Target, a BrnT family toxin from Microcystis (possibly one domain of the protein): MKFDSFEWDESKRCSNIEKHNVDFEEILDLFDTSLYEIPDNRRGYGEKRTIAFGELEKQVYCLVYTLRGKSCRLISARRANERKRKAYYSFLKGR

Starting binder, a 113-residue nanobody: QVQLQESGGGLVQAGGSLRLSCAASGNIIRYNDMGWYRQAPGKEREFVAAIMPGGRTNYADSVKGRFTISRDNAKNTVYLQMNSLKPEDTAVYYCASIFLDYWGQGTQVTVSS

The two are predicted to dock like this:
Amino acid sequence: MKFDSFEWDESKRCSNIEKHNVDFEEILDLFDTSLYEIPDNRRGYGEKRTIAFGELEKQVYCLVYTLRGKSCRLISARRANERKRKAYYSFLKGR
Amino acid sequence: QVQLQESGGGLVQAGGSLRLSCAASGNIIRYNDMGWYRQAPGKEREFVAAIMPGGRTNYADSVKGRFTISRDNAKNTVYLQMNSLKPEDTAVYYCASIFLDYWGQGTQVTVSS
């Protein structure tokens, strides 16, 4: 319901794999889970970004996306560090 | 961009009370997790208390019943009321939004016996 499709800059996808060892294509199922979403107010002109935390296969991910109509544009994705992972399970999971 | 500034630290005798404040330069207190962490010399930074946007709170076992986290959205400020202070509460206390990864510079709390 929230999105009809996903998109990304292919060079950003490759950069994200190199920097974070996370492939955008492999984490799309996160959007079928309950995400904790935060507005990213560090935007420049133009599009608003959303930071989202969610769990897939017992890994907590942090991703950044923006909306383009009904399309989700992925900007970055990475595994949450240990402090954020602990916070996720303590504060968000099982609510 | 967003700055968090702690205040209210100081020297207090065991059994005393102290209230810490965390003022934000951006309007983040209303919509984000906010919390307090502390670090004693030579130790890792540890969780103390958190408050979620909906008002739900969580506390470390070592402070339950003694510390209370609260929020004033109009003042864009988070508080930590610390009662029945013990020498082991001595630490630098940091205000943070863990999921946004924002941290204050810390305020020293020293509890003398």

The site spanned helical target residues from R83 to G94, a strand surface bearing Y36, I38, P39 and F53, and the loop around R42. The nanobody began with CDR3 against both strands and helix, and CDR2 around target F91. Its residues are numbered sequentially, not by an antibody scheme. All structures and effects here came from computational prediction, not measurement.

## Step 1: F99M

Binder F99, in CDR3, sat among target Y36, I38, F53, A87, Y88, F91 and L92. The calculation disfavored methionine, and the starting design remained the template for further substitutions. The variant had no reliable binding mode; a flexible chain probably filled this aromatic pocket less well than a ring.

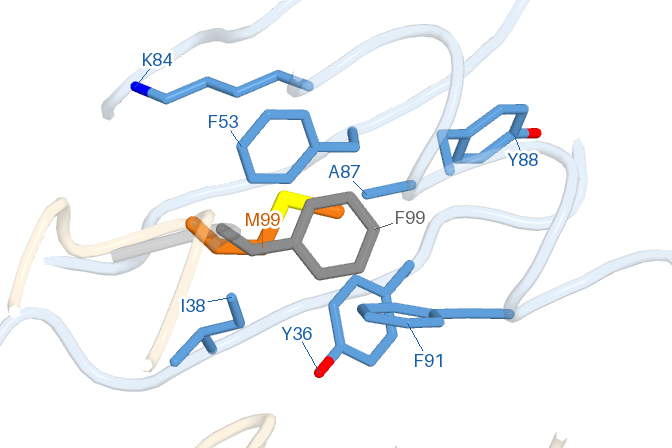
F99M near target Y36, F53 and Y88, with the old side chain gray, the new one orange and target residues blue. In every panel, a dashed line is a polar contact in that particular model; a bond that most other predictions lack is treated as absent in the text.

## Step 2: D33P/I98V

Binder D33, in CDR1, grazed target Y36, while I98, in CDR3, rested on target R83. The pair was predicted to be neutral and was not kept. P33 leaned on Y36 and V98 still reached R83. Binder D101 formed a salt bridge to target K84, but F99 left Y36, so the changes may have canceled.

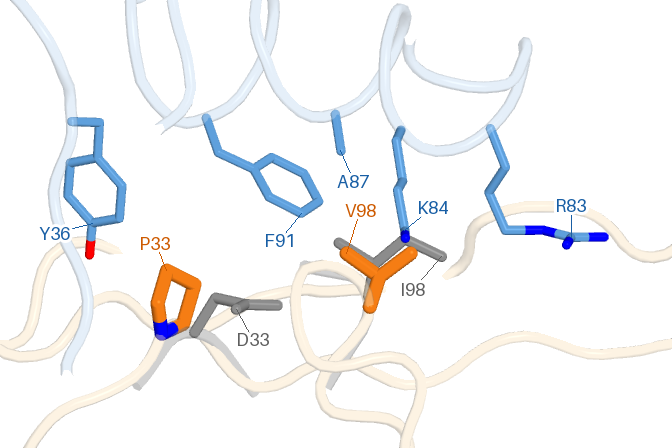
D33P/I98V with target Y36, R83 and K84.

## Step 3: M52L

In CDR2, M52 lay against target Y36 and F91. Leucine made no appreciable predicted difference, and methionine stayed. L52 touched only F91, suggesting that the contact from this position to Y36 mattered little in this arrangement.

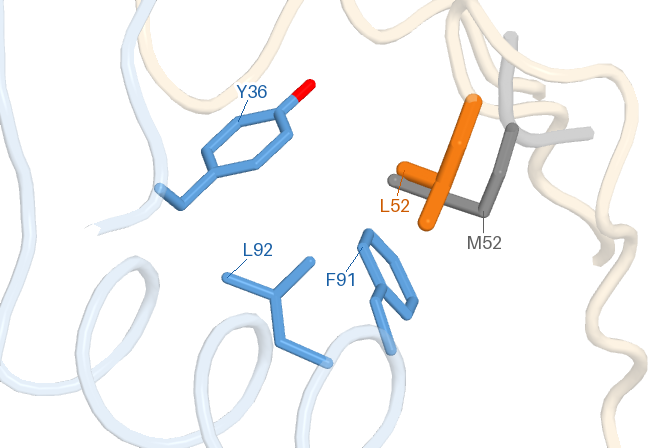
M52L beside target Y36 and F91.

## Step 4: I98L/Y102R

These CDR3 substitutions replaced I98, on target R83, and Y102, which only brushed target R42. The result was a large predicted loss, leaving the template unchanged. No convincing complex emerged. R102 might have been repelled by R42, or leucine might have fitted poorly; the pair could not distinguish these.

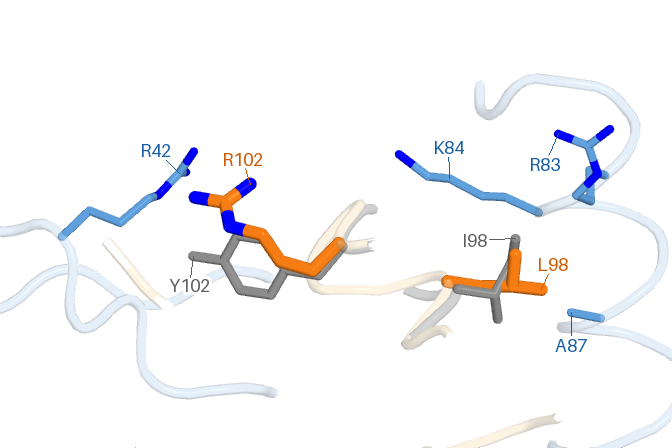
I98L/Y102R laid onto the earlier design's pose, near target R42 and R83.

## Step 5: I98Q/F99H

Here I98, against target R83, changed together with F99, in the pocket around target F53 and Y88. The calculation strongly disfavored the pair, and it was dropped. Docking became uncertain, plausibly because two hydrophobic side chains had turned polar, though neither could be blamed individually.

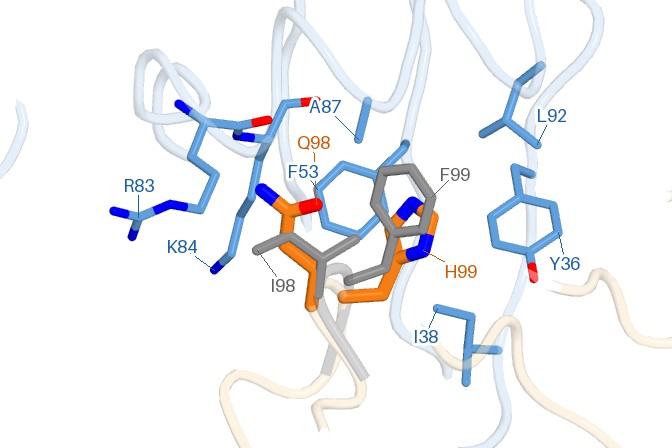
I98Q/F99H laid onto the earlier design's pose, with target Y36, F53 and R83.

## Step 6: I98Y

Tyrosine alone replaced the isoleucine touching target R83. This was predicted to be strongly deleterious, so I98 remained. The nanobody again lacked a dependable placement. Since valine had been tolerated in step 2, a compact, β-branched residue may suit this position.

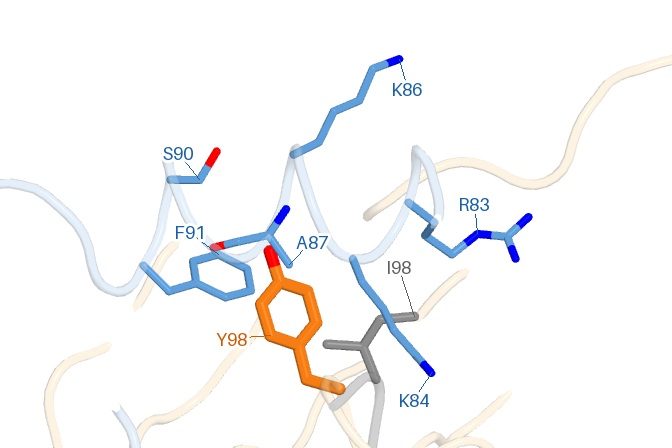
I98Y laid onto the earlier design's pose, near target R83, K84 and A87.

## Step 7: N32V

CDR1 residue N32 made only glancing contact with target I38. Valine brought a predicted gain and entered the template. It settled against I38, a reasonable hydrophobic pairing, while binder D33 gained a backbone hydrogen bond to target Y36 and binder P53 also met Y36. These apparently outweighed the contacts lost from binder F99 to target F91 and from D101 to K84.

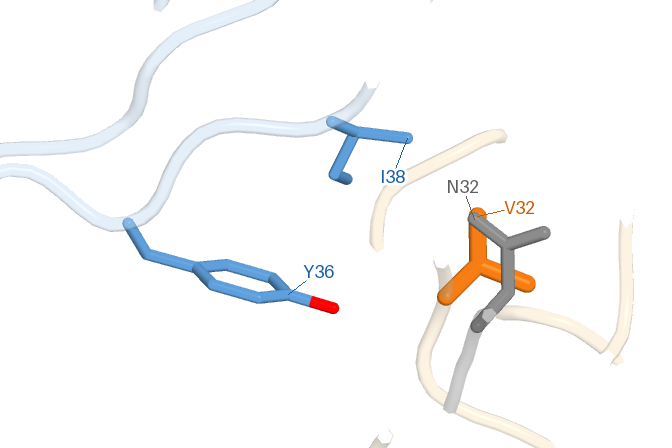
N32V beside target Y36 and I38.

## Step 8: D33Y

Binder D33 now made that backbone hydrogen bond to target Y36. Replacing it with tyrosine gave a large predicted loss, and the N32V template stood. With no credible complex to inspect, contacts offered no explanation; the ring may have been hard to accommodate in the loop as it then was.

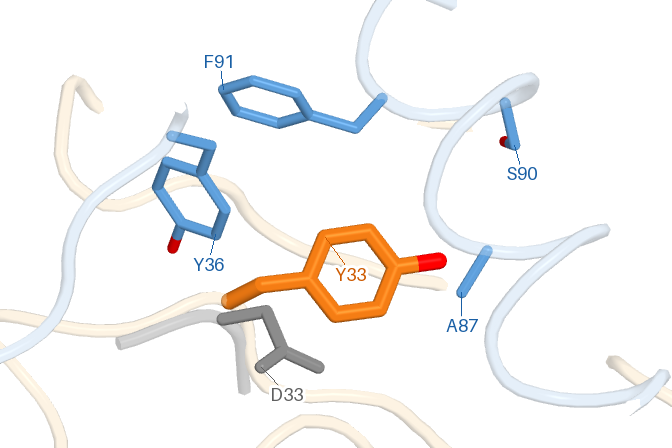
D33Y with target Y36, A87 and F91.

## Step 9: M52W

In this template, M52 touched target Y36, F91 and L92. Tryptophan was disfavored by the calculation and set aside. It reached Y36 and F91, but binder F47, A50 and N58 all lost F91. Although F99 gained target I38, the bulky indole seemed to have displaced its neighbors from the helix.

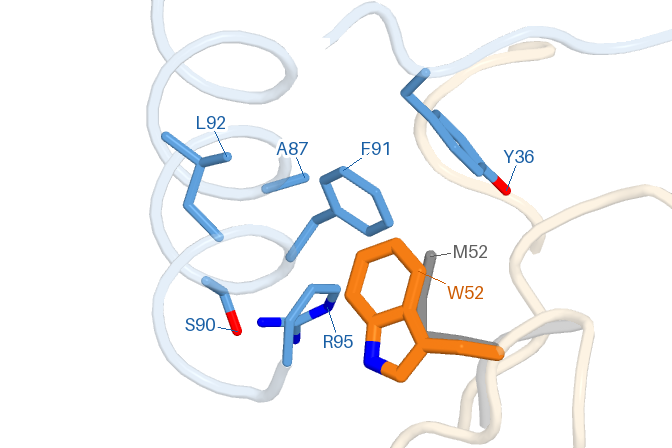
M52W among target Y36, F91 and L92.

## Step 10: V32D/D33Y

Binder V32 rested on target I38, and D33 was hydrogen-bonded through backbone to target Y36. Changing both was predicted to be beneficial, and the variant became the template.

D32 only skimmed Y36 and I38, but Y33 lay against target Y36, A87 and F91 and hydrogen-bonded to the F91 backbone. Binder Y31 took over the backbone bond to Y36, R56 bonded to the target S90 backbone, and Y37 met target R83. Meanwhile binder F47 and A50 left F91, and M52 left Y36. Only position 32 differed from step 8, so aspartate there seemed to let the tyrosine fit, perhaps by altering the loop's conformation.

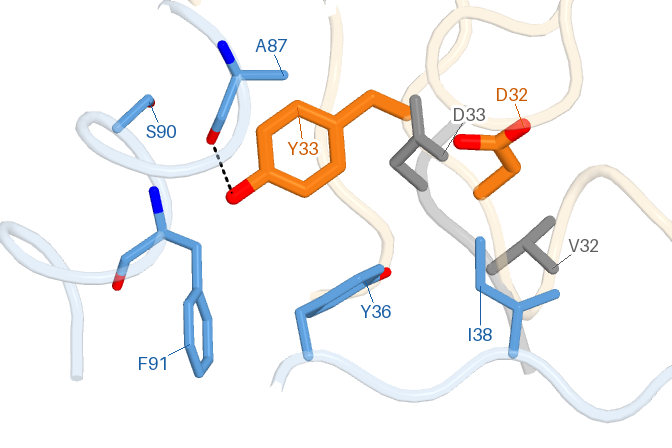
V32D/D33Y with target Y36, I38, A87 and F91.

## Step 11: M52W

After that rearrangement, M52 made just a marginal contact with target S90. This time the calculation favored tryptophan, which was carried forward. W52 spread over target Y36, S90 and F91, taking over Y36 and F91 from binder Y33, and N58 gained a hydrogen bond to S90. Binder F47 and A50 had already left F91, so the indole presumably no longer cost what it had in step 9.

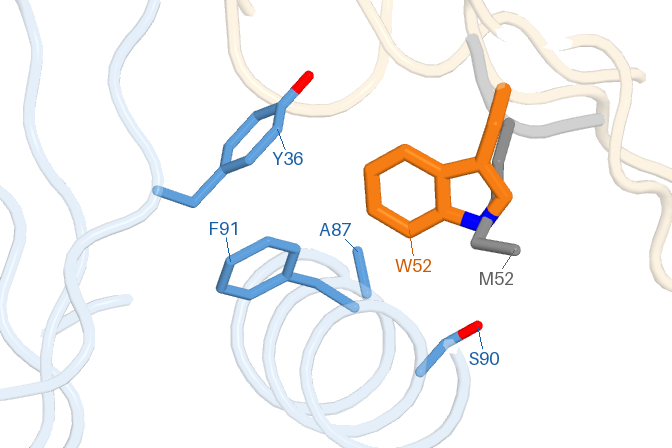
M52W against target Y36, S90 and F91.

## Step 12: W52Y

Tyrosine replaced the indole that covered target Y36, S90 and F91. A predicted loss followed, and W52 was retained. Y52 touched and hydrogen-bonded to S90 but reached neither aromatic residue, suggesting that the broader ring system was worth more than this polar contact.

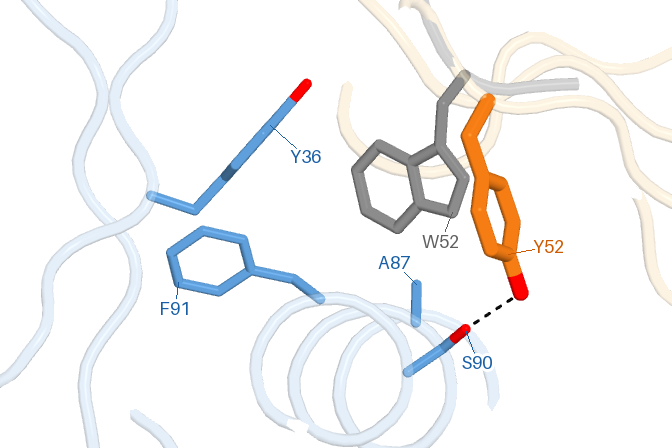
W52Y near target Y36, S90 and F91.

## Step 13: R56Q/Y102S

CDR2 residue R56 hydrogen-bonded to the target S90 backbone and lay along G94, while Y102 by now rested on target R42. The pair was predicted to be deleterious and was discarded. Q56 scarcely reached G94, and S102 made no lasting contact. Either shortening could have been responsible.

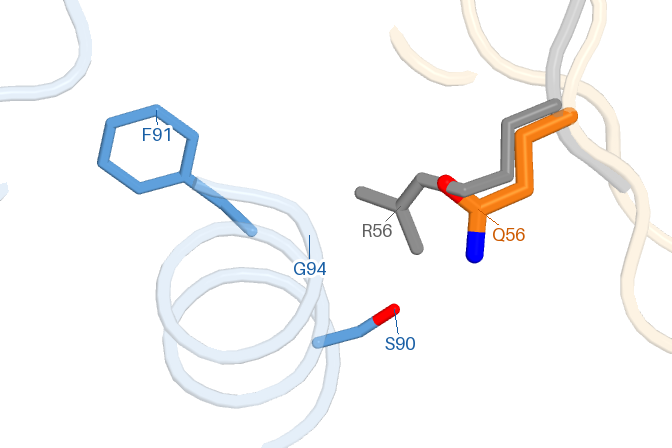
R56Q near target S90, F91 and G94.

## Step 14: R56Y

Tyrosine alone replaced the arginine at target S90 and G94. It was strongly disfavored by the calculation, and R56 stayed. Y56 had no persistent partner, and a new hydrogen bond from binder Y33 to S90 did not compensate. Arginine's long, flexible hydrogen-bond donor probably reached the backbone carbonyl where a rigid ring could not.

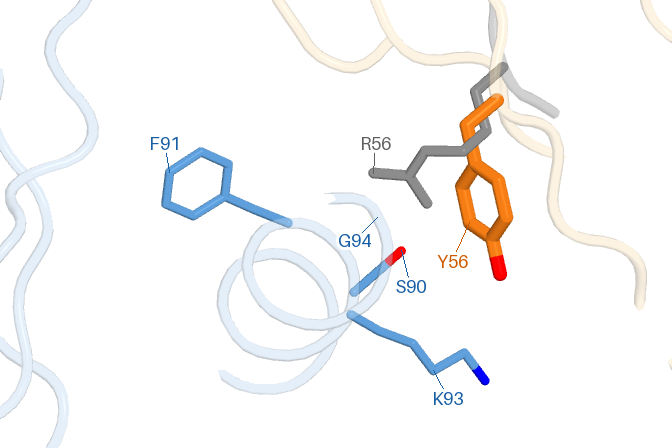
R56Y with target S90, K93 and G94.

## Step 15: D32N/W52L

Binder D32 lightly touched target Y36 and I38, whereas W52 covered Y36, S90 and F91. The predicted loss was large, and both original residues were kept. No trustworthy complex was obtained. Removing the indole was a plausible cause, but so was disturbing the pairing of D32 with Y33.

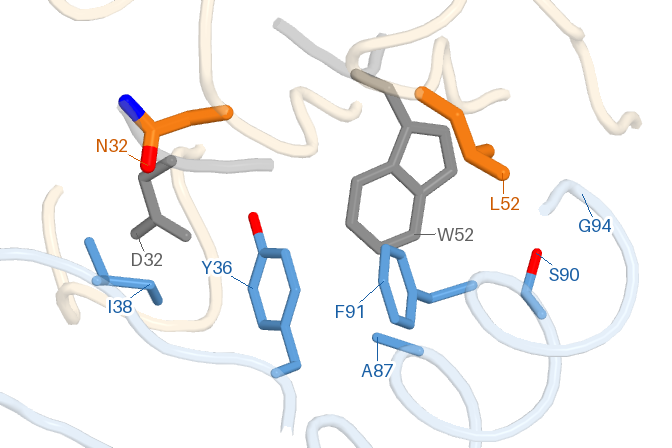
D32N/W52L with target Y36, I38, S90 and F91.

## Step 16: R30S/N58D

R30, in CDR1, had no stable partner, and N58, in CDR2, hydrogen-bonded to target S90. Together the substitutions gave a predicted gain and joined the template. S30 still made no steady contact, and D58 kept the S90 bond. Binder D32 settled onto target I38 and D101 formed a salt bridge with target K84, while Y31 lost its backbone bond to Y36. Both substitutions made the nanobody more negative, which may have suited this basic site, but neither was tested alone.

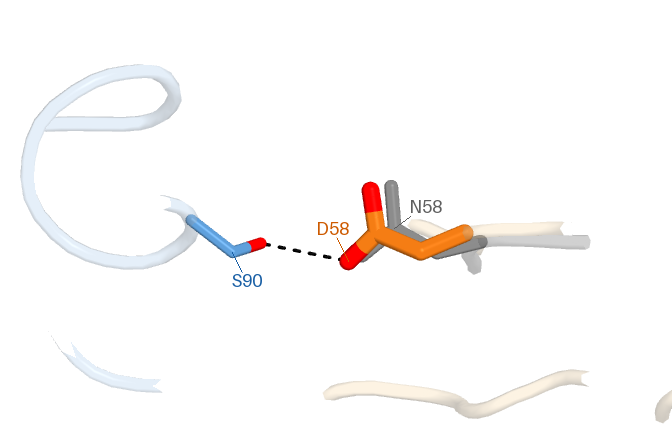
N58D beside target S90.

## Step 17: R56F/F99A

R56 now hydrogen-bonded to both the backbone and side chain of target S90 and touched G94; F99 contacted target Y36, F53, A87 and Y88. This pair was predicted to be strongly deleterious and was not adopted. F56 met S90 and G94 without hydrogen bonds, A99 reached only I38 and F53, and binder W52 lost a hydrogen bond to S90. The weakened polar network and the underfilled pocket could both have contributed.

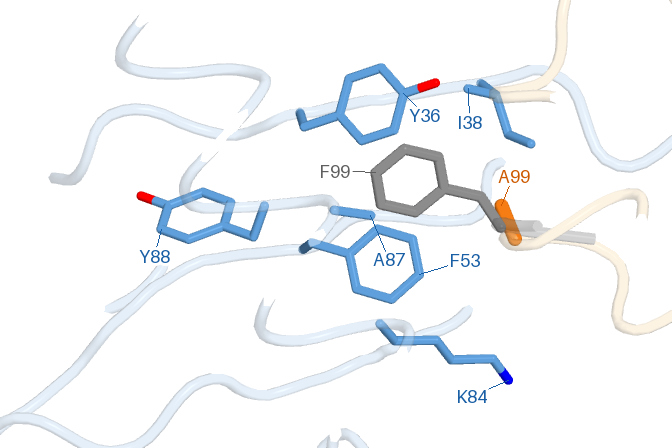
F99A among target Y36, I38, F53 and Y88.

## Step 18: Y31L

In CDR1, Y31 lay over target I38 and P39 and hydrogen-bonded to N41. Leucine was neutral in the calculation, so the template kept tyrosine. L31 merely brushed target Y36 and I38. The contacts did not explain this tolerance, though the edge of the interface may have contributed little.

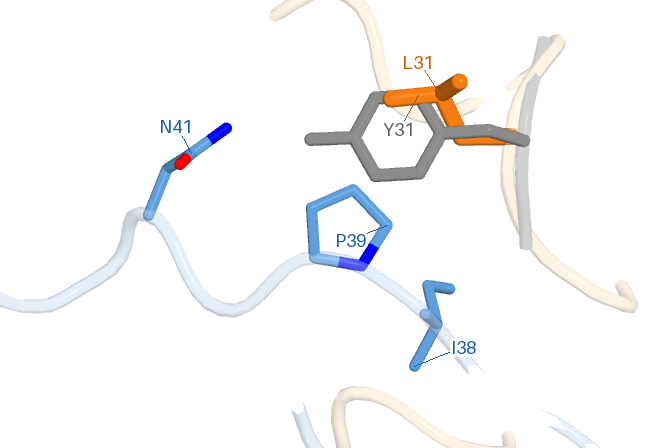
Y31L near target I38, P39 and N41.

## Step 19: R56L

Leucine replaced R56, with its hydrogen bonds to target S90 and its contact with G94. The calculation disfavored it, and arginine remained. L56 could not donate those bonds and hardly reached G94, again suggesting a need for both length and hydrogen bonding.

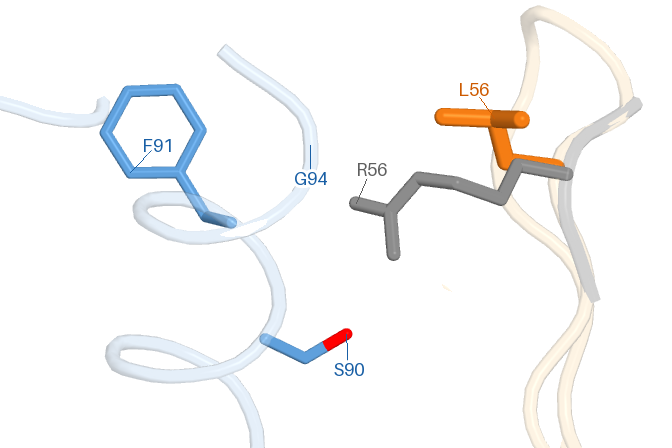
R56L with target S90, F91 and G94.

## What the predictions favor

The best design came from step 16 and carried R30S/N32D/D33Y/M52W/N58D. It was a large predicted gain over the start, with a confidently modeled interface.

Final sequence: QVQLQESGGGLVQAGGSLRLSCAASGNIISYDYMGWYRQAPGKEREFVAAIWPGGRTDYADSVKGRFTISRDNAKNTVYLQMNSLKPEDTAVYYCASIFLDYWGQGTQVTVSS

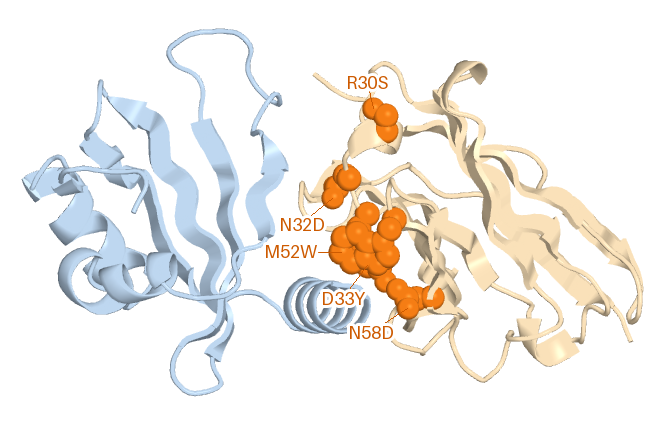
The final complex, with the target pale blue, the binder pale orange and side chains that differ from the start as orange spheres.

The predictions favor an interface built on aromatic side chains. Binder position 99 was best as phenylalanine, in the pocket formed by target Y36, F53, A87 and Y88. Position 52 was best as tryptophan, across target Y36, S90 and F91, but only after CDR1 carried D32 and Y33, which ended up against target I38 and A87.

Around this core, the modeled target suited hydrogen-bonding partners for S90, particularly arginine at binder position 56, with D58 alongside. Binder D101 paired with target K84, while Y37 and W103 lay against target R83 and Y102 against R42, although these roles were not tested individually. Position 98 appeared to suit isoleucine or valine, and position 31 tolerated leucine.

The calculations argue against smaller or more polar residues at 99, tyrosine at 98, shorter or hydrophobic replacements for R56, and probably added positive charge facing this basic surface. They also disfavor introducing Y33 or W52 without the supporting CDR1 residues, since each was a predicted loss in one background and part of the best design in another.